A tryptophan sits on a loop beside an otherwise mostly helical, largely hydrophobic surface of an alginate lyase family protein from Flavobacteriaceae bacterium HL-DH10. That surface is the target for a 93-residue minibinder. Structures and outcomes here are computed, not measured, with each change judged by how a model rates the interface.

The target: MGAEIMRLYEGWDSEDFEKFKFMMKEYFYPVSHDFLTYHRGTCPTYYWANWDLNNVSALIAIGILVDDRDIFNEGIEYFKNGVGSGNIHNAIPFVQGDFGQYQESGRDQSHALLGIGLMLILCQILWNQGVDLYGYDDNRFLKGYEFAPPYWSTFA

The starting binder: NLELAILLVLVMNMPQVLDRVDADKFLEMVDDIFPDKDKLIGRVLRLMIDMHKDPDSTKEERKRRIREVFKDHPEHAFAPFAAEIMVDDEDDN

Backbone model:
Amino acid sequence: MGAEIMRLYEGWDSEDFEKFKFMMKEYFYPVSHDFLTYHRGTCPTYYWANWDLNNVSALIAIGILVDDRDIFNEGIEYFKNGVGSGNIHNAIPFVQGDFGQYQESGRDQSHALLGIGLMLILCQILWNQGVDLYGYDDNRFLKGYEFAPPYWSTFA
Amino acid sequence: NLELAILLVLVMNMPQVLDRVDADKFLEMVDDIFPDKDKLIGRVLRLMIDMHKDPDSTKEERKRRIREVFKDHPEHAFAPFAAEIMVDDEDDN
């Protein structure tokens, strides 16, 4: 469980917090599950990585919030091996030495930074749960992070 | 930080949730969960429901309202991006 849930819980009435968890699981989880499964009826890589990563992060965060290991593992598995752009290999498709280029870098800097930020938040909350994705696939995230401008480093 | 991750889920996915459920019914649930009108998560949810119900408002008016919500939270990691993420969905595809 973790100090993370206790910090989020701080200042909540317990009955209200249970209703919040219900809302996240019953209304937000299906949106992310369906997006990652169907991509609104498009091919799996049609959407830019930020869309997919948002929904991967949603599965993992909701899974932790409601203590649902199936939802949590769905998110983890997708980040590692999912068919869409939110898979780490598709999100950082180009690696040269110690540098990786995040997919959204081809759009503009703001979209690239959002995606790196999403992955940083994801890696950090998983680290707090005892899962190390910072080093996954020969440090692929860190290679993409080193390509991004430095102000996202305040999250690490 | 789980709180930040949850907030990002809410702001990025709320439009899709509102495509599936009646906005007035969802607002009733939000009011039940967040009786404290000053709680940030509740303020964000209510604003997004309100913007969903008023599709004719300009992007600049929506961005101004979002910035007002985050004005008291300038150190929040989402604050620099909130207005752009919550309004600018046409760039996603």
């Amino acid at each position: 469980m973790g100090a993370e849930i206790m910090r989020l819980y701080e200042g909540w009435d317990s009955e209200d917090f249970e209703k919040f968890k219900f809302m996240m699981k019953e209304y937000f989880y299906p949106v992310s599950h369906d997006f990652l499964t169907y991509h609104r009826g498009t091919c799996p890589t049609y959407y830019w990585a930020n869309w997919d990563l948002n929904n991967v992060s949603a599965l993992i965060a909701i899974g932790i919030l409601v203590d649902d290991r199936d939802i949590f593992n769905e998110g983890i598995e997708y980040f590692k091996n999912g068919v869409g752009s939110g898979n780490i290999h598709n999100a950082i498709p180009f690696v040269q030495g110690d540098f990786g280029q995040y997919q959204e870098s081809g759009r503009d800097q703001s979209h690239a930074l959002l995606g790196i930020g999403l992955m940083l938040i994801l890696c950090q909350i998983l680290w707090n749960q005892g899962v190390d994705l910072y080093g996954y696939d020969d440090n692929r995230f860190l290679k993409g992070y080193e390509f991004a401008p430095p102000y996202w480093s305040t999250f690490a | 930080n789980l709180e930040l991750a949850i907030l990002l889920v809410l702001v990025m996915n709320m439009p899709q949730v509102l495509d599936r459920v009646d906005a007035d019914k969802f607002l009733e649930m939000v009011d039940d969960i967040f009786p404290d009108k000053d709680k940030l998560i509740g303020r964000v949810l209510r604003l997004m429901i309100d913007m969903h119900k008023d599709p004719d408002s300009t992007k600049e008016e929506r961005k101004r309202r979002i910035r007002e919500v985050f004005k008291d939270h300038p150190e929040h990691a989402f604050a620099p991006f909130a207005a752009e993420i919550m309004v600018d969905d046409e760039d996603d595809n």

The tryptophan is W12, and the binder meets it with I33, F34 and K39. Binder helix 1 runs across target M24, F28 and A61, while helix 2 covers target M23 and Y27. Each variant is built on and compared with the reference, the best design so far, which is initially the starting binder. Replacements always refer to binder residues.

What happens with K39H/I41L, in a loop and the adjoining helix 3?

Prediction: Affinity is about the same, so the reference stays. H39 only grazes target W12, where the lysine rests against it. L41 keeps the isoleucine's contact with target F20 and adds W12, while binder L2 loses target L8. Contact with the tryptophan seems simply to pass from one position to the other.

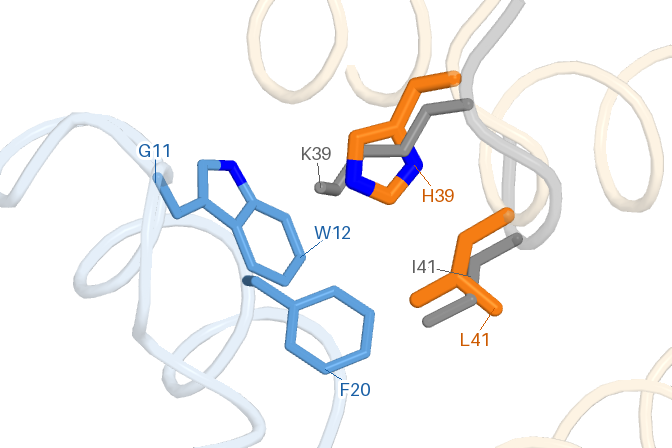
Binder replacements I41L and K39H beside target G11, W12 and F20, with old side chains gray, new ones orange and target residues blue. Here and below, any dashes link polar atoms that lie close in one sampled model; the description keeps to bonds found in a majority of the models.

How does L8V/M48A, in helices 1 and 3, fare?

Prediction: It comes out level and is not kept. Binder L8 skims target N54, L118 and I121, whereas valine settles against L118. Position 48 has no lasting contact with the target in either form. Elsewhere, binder V9 loses target M24 and N13 loses target F28, which may offset the local gain.

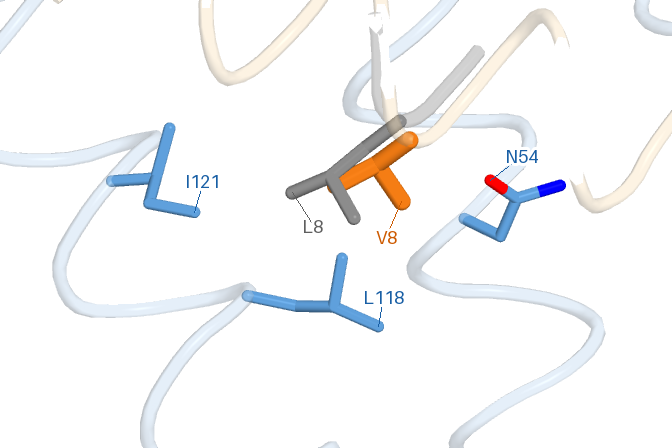
Binder replacement L8V near target N54, L118 and I121.

What does A5Q/F26L do in helices 1 and 2?

Prediction: Modelled affinity hardly moves, and the reference stands. Glutamine reaches target A61, I121 and I125, which alanine only brushes. Leucine gives up the phenylalanine's seat on target M23, Y27 and F28, retaining just a faint touch on M23. Binder V9 and I41 also lose hydrophobic contacts, so gains and losses may cancel.

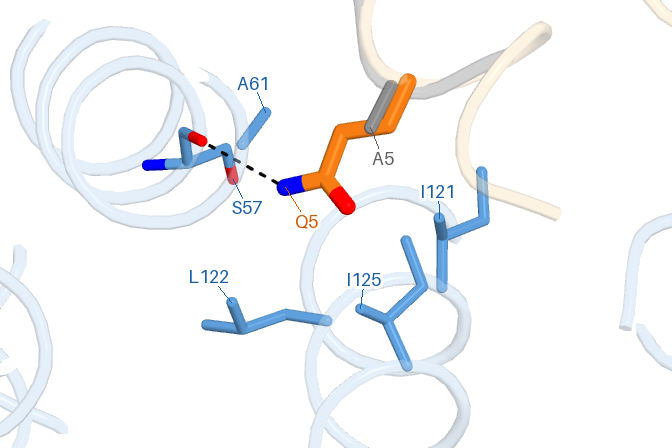
Binder replacement A5Q among target S57, A61, I121, L122 and I125.

What about K39H/P80A, in a loop and helix 5?

Prediction: Modelled affinity increases, and this variant becomes the reference. H39 lies against target W12, as the lysine does, and adds a hydrogen bond to it. Position 80 makes no stable target contact before or after, but nearby F78 gains target L114 and G117. Binder M12 gains target L118, while N13 loses target F28 and V31.

Proline lacks the backbone NH that helices use for hydrogen bonding, so alanine may let helix 5 sit better. Neither replacement is tested alone, however, and K39H brings no gain when paired with I41L. The credit goes to the pair.

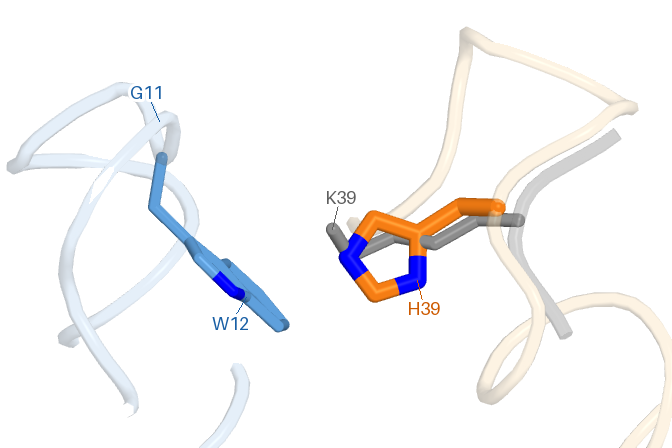
Binder replacement K39H next to target G11 and W12.

How does M29G/I85L, in helices 2 and 5, compare?

Prediction: It ties with the new reference and is set aside. Glycine has no side chain to maintain the methionine's contacts with target M23 and Y27, and binder F26 slips off target F28. Leucine at 85 meets target S110, H111 and L114, just as isoleucine does. The contacts do not explain why the losses cost so little.

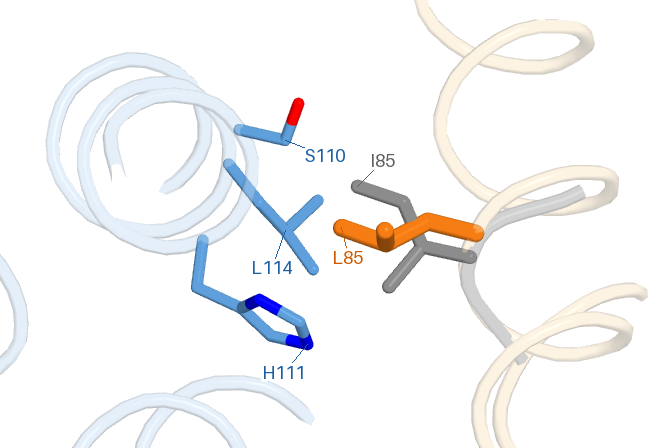
Binder replacement I85L against target S110, H111 and L114.

What follows from L8Y/P35N, in helix 1 and a loop?

Prediction: Computed affinity holds steady, as does the reference. In place of leucine's glancing contacts, tyrosine lies against target N54, L114 and L118 and hydrogen bonds to N54, a natural fit for a ring with a polar tip. N35 loses the proline's light touch on target D16. Binder L2 and N13 gain hydrogen bonds, but I6 and V9 lose target M24 and V9 also loses F28, perhaps because helix 1 shifts to accommodate the ring.

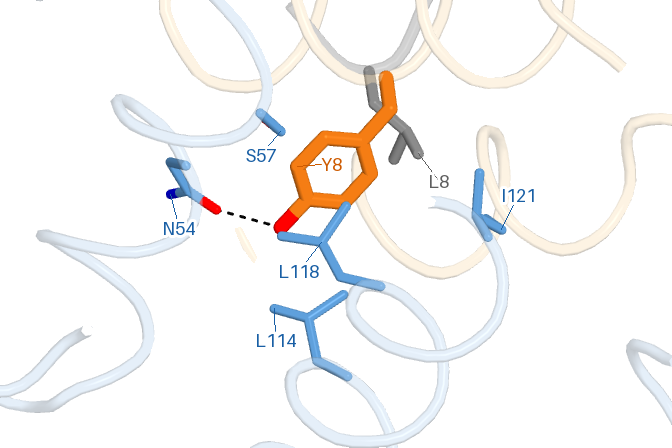
Binder replacement L8Y with target N54, S57, L114, L118 and I121.

What is the effect of R20E/D32M, which alters charges on helices 1 and 2?

Prediction: The variant finishes neither ahead nor behind and is not adopted. The salt bridges from binder R20 to target D34 and from binder D32 to target K19 both disappear, and the new side chains only skim the surface. Binder Q16 gains a hydrogen bond to target N55. The bridges may contribute little, as is common where water competes for charged groups.

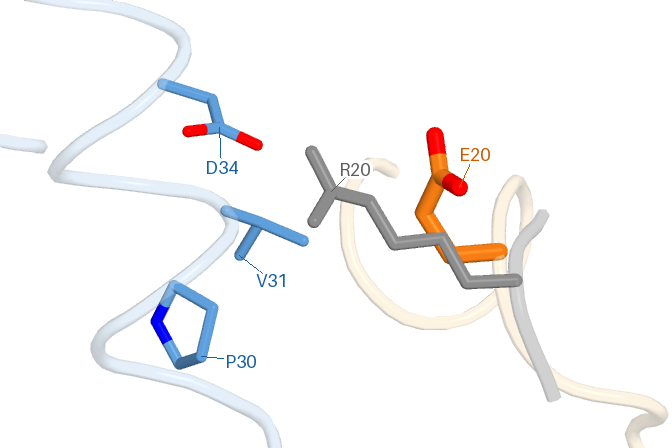
Binder replacement R20E near target P30, V31 and D34.

Where does I33V/F34Y, at the end of helix 2, land?

Prediction: It lands alongside the reference, which stays. The shorter valine retains target K19 and F20 but lets go of W12 and M23. Tyrosine preserves the phenylalanine's contacts with target W12 and F20, and binder L2 picks up target L65. These conservative replacements apparently leave enough of the aromatic patch covered.

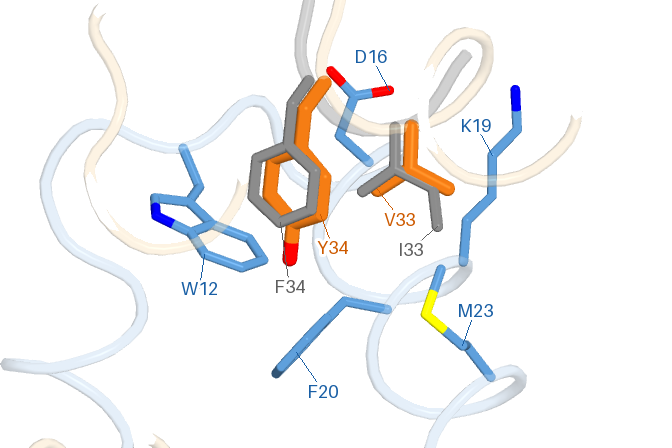
Binder replacements I33V and F34Y by target W12, D16, K19, F20 and M23.

How does helix 2 respond to F26L/D32Q?

Prediction: Expected affinity is essentially unchanged, and neither replacement carries forward. Leucine holds target M23 but loses Y27 and F28. Neutral glutamine cannot form the salt bridge to target K19 and only brushes it. Binder L2 gains a backbone hydrogen bond to target E4. Once again, the ring at 26 and the charge at 32 look dispensable.

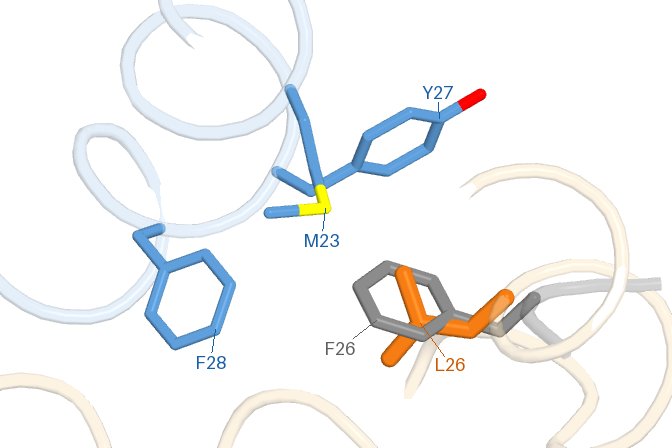
Binder replacement F26L facing target M23, Y27 and F28.

What comes of R20W/F26M, in helices 1 and 2?

Prediction: The result is a draw, leaving the reference in place. Tryptophan spreads over target P30, V31 and D34, without arginine's salt bridge. Methionine at 26 keeps only target M23, and helix 1 loses some contacts with target M24, Y27 and F28. The broad indole ring may compensate, though this pairing cannot establish that.

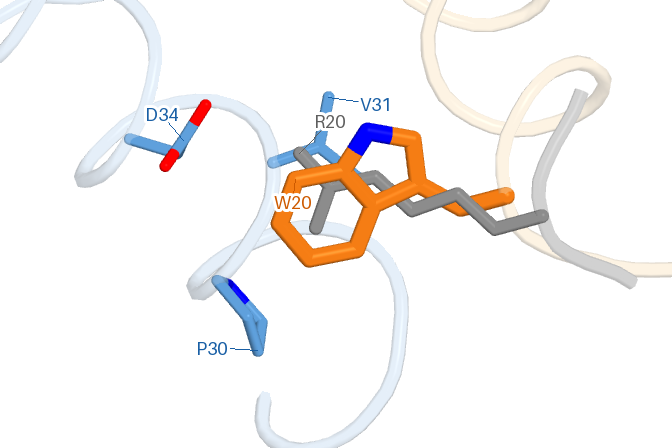
Binder replacement R20W beside target P30, V31 and D34.

And I6L/I85V, in helices 1 and 5?

Prediction: Modelled affinity stays about where it is, so the variant is dropped. Leucine at 6 keeps target F20, A61 and L65 but loses M24. Valine at 85 keeps target H111 and L114 but loses S110, while binder N13 regains target F28. Both positions seem to accept a similar aliphatic side chain.

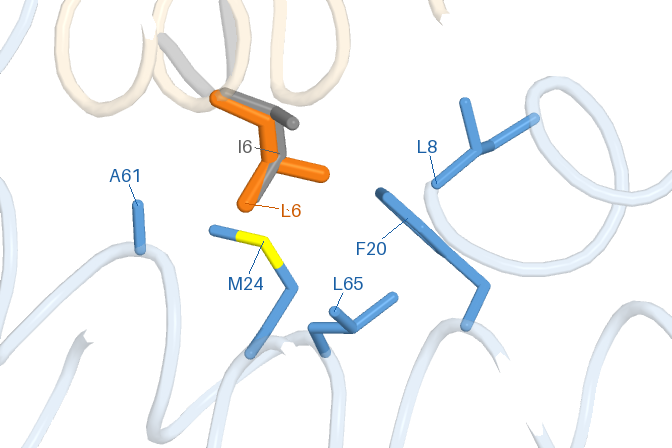
Binder replacement I6L among target L8, F20, M24, A61 and L65.

How does I6L/I33R, in helices 1 and 2, turn out?

Prediction: It runs even with the reference and is not retained. Leucine at 6 now holds only target A61 and L65. Arginine leaves target W12 and F20 but lies along K19 and M23, hydrogen bonding to the K19 backbone. Binder A5 gains target I125, while L2, M29 and D32 lose contacts. Arginine's long carbon stem may partly stand in for isoleucine.

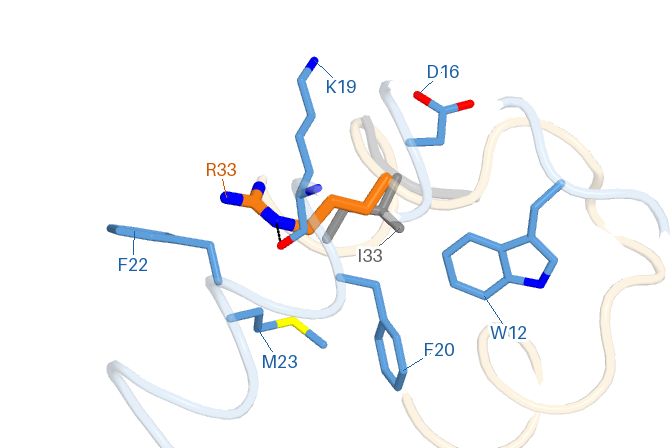
Binder replacement I33R with target W12, D16, K19, F20, F22 and M23.

What does A5M/F34D bring to helix 1 and the loop after helix 2?

Prediction: There is no clear change in computed affinity, and the reference remains. Methionine extends into the mostly hydrophobic patch of target S57, A61, I121, L122 and I125, which alanine scarcely reaches. Aspartate abandons the phenylalanine's contacts with target W12 and F20. Other helix 1 contacts come and go, and a gain at one position could be masking a loss at the other.

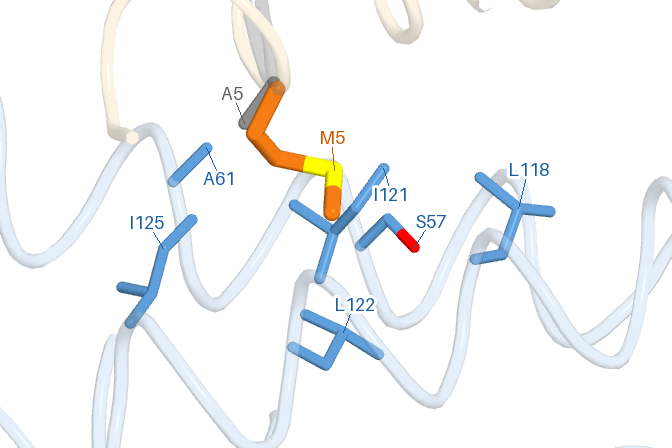
Binder replacement A5M among target S57, A61, L118, I121, L122 and I125.

What happens with F26M/R64E, in helices 2 and 4?

Prediction: The two designs come out roughly equal, so the reference is kept. Methionine at 26 retains target M23 and Y27 but not F28, and position 64 has no persistent target contact with either charge. Binder I6 loses target M24, and M29 loses target M23. Position 26 again appears tolerant of a nonaromatic hydrophobic residue.

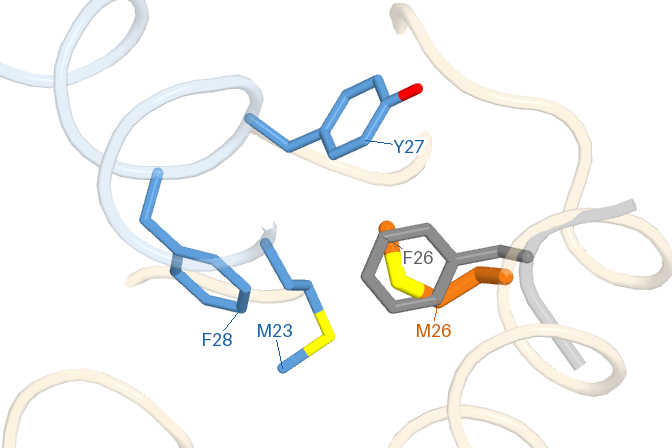
Binder replacement F26M facing target M23, Y27 and F28.

How does L10I/F78L, in helices 1 and 5, perform?

Prediction: Expected affinity is much the same, and the variant goes no further. Isoleucine at 10 keeps target F28 but loses M24. Leucine at 78 keeps target G117 but lacks the ring's reach to L114 and I121. Binder N13 regains target V31, while I6 loses target F20 and D89 loses target H111. The thinner contacts do not account for the level result.

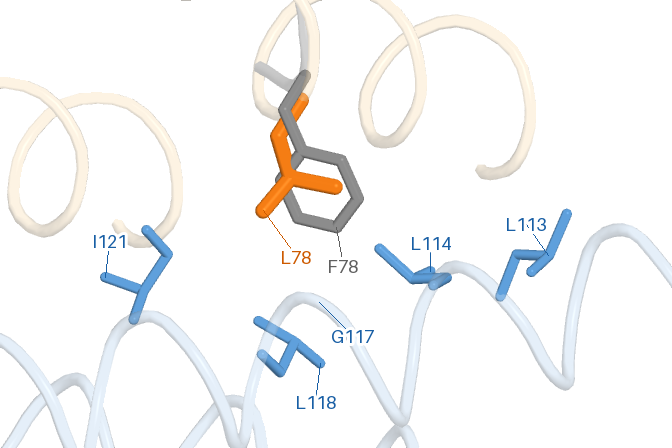
Binder replacement F78L near target L113, L114, G117, L118 and I121.

What about N1M/H76Y, at the N-terminus and in the loop before helix 5?

Prediction: This variant comes out ahead and becomes the reference. Where asparagine only grazes target E4 and I125, methionine rests on I121, Q124 and I125, and its backbone hydrogen bonds to E4. Y76 reaches target L8, whereas histidine has no stable target contact. Binder E3 gains target Y9, A5 gains target I125, and H39 hydrogen bonds to the backbone of target L8. Binder L2 loses target L8, and I33 loses target W12.

Both new side chains bring nonpolar surface to hydrophobic target residues. That plausibly explains the gain, though their shares cannot be separated.

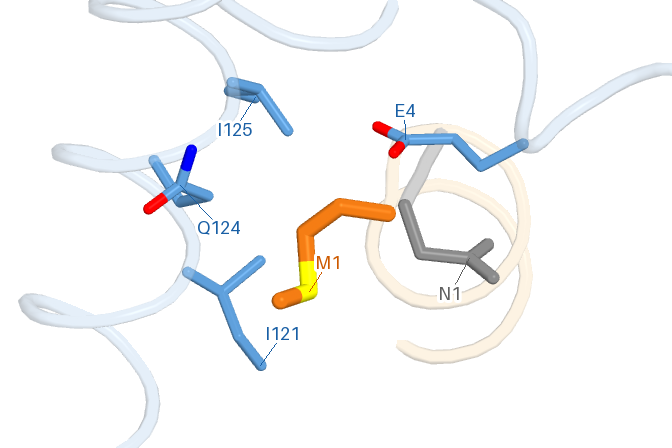
Binder replacement N1M beside target E4, I121, Q124 and I125.

The best design overall carries N1M/K39H/H76Y/P80A. It comes out far ahead of the start in the prediction, and its interface is modelled with confidence.

The final binder: MLELAILLVLVMNMPQVLDRVDADKFLEMVDDIFPDKDHLIGRVLRLMIDMHKDPDSTKEERKRRIREVFKDHPEYAFAAFAAEIMVDDEDDN

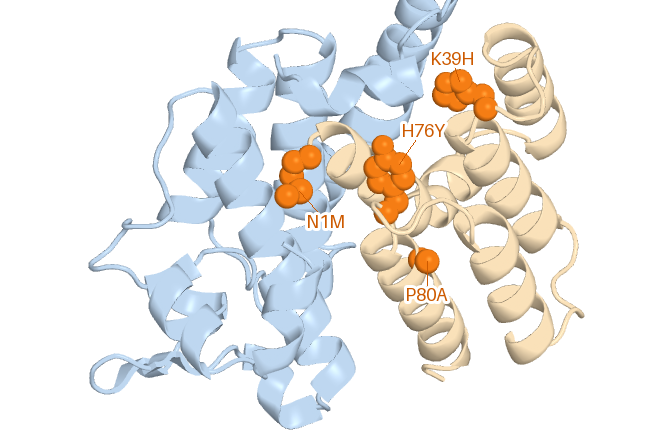
The whole final complex, with the target pale blue, the binder pale orange and side chains that differ from the start as orange spheres.

So what does this target want? The predictions favor a hydrophobic face on binder helix 1, with L2, I6, V9 and L10 covering target F20, M24, F28, A61 and their neighbors, and polar N13 hydrogen bonding to target S32. Binder F26, I33 and F34 extend that cover across target Y27, M23 and W12, while F78, F81 and I85 gather around target L114.

The predicted gains come in pairs. One combines histidine at binder position 39, hydrogen bonding near target W12, with helix-friendly alanine in place of proline at 80. The other combines methionine at 1, against target I121 and I125, with tyrosine at 76, against target L8.

No variant falls clearly behind, so no side chain is ruled out. Binder position 26 accepts leucine or methionine, and the salt bridges from 20 and 32 appear optional. What the predictions suggest avoiding is a trade of one contact for another: larger side chains at 5 or 8 bring no net gain in variants where helix 1 also loses contact with target M24.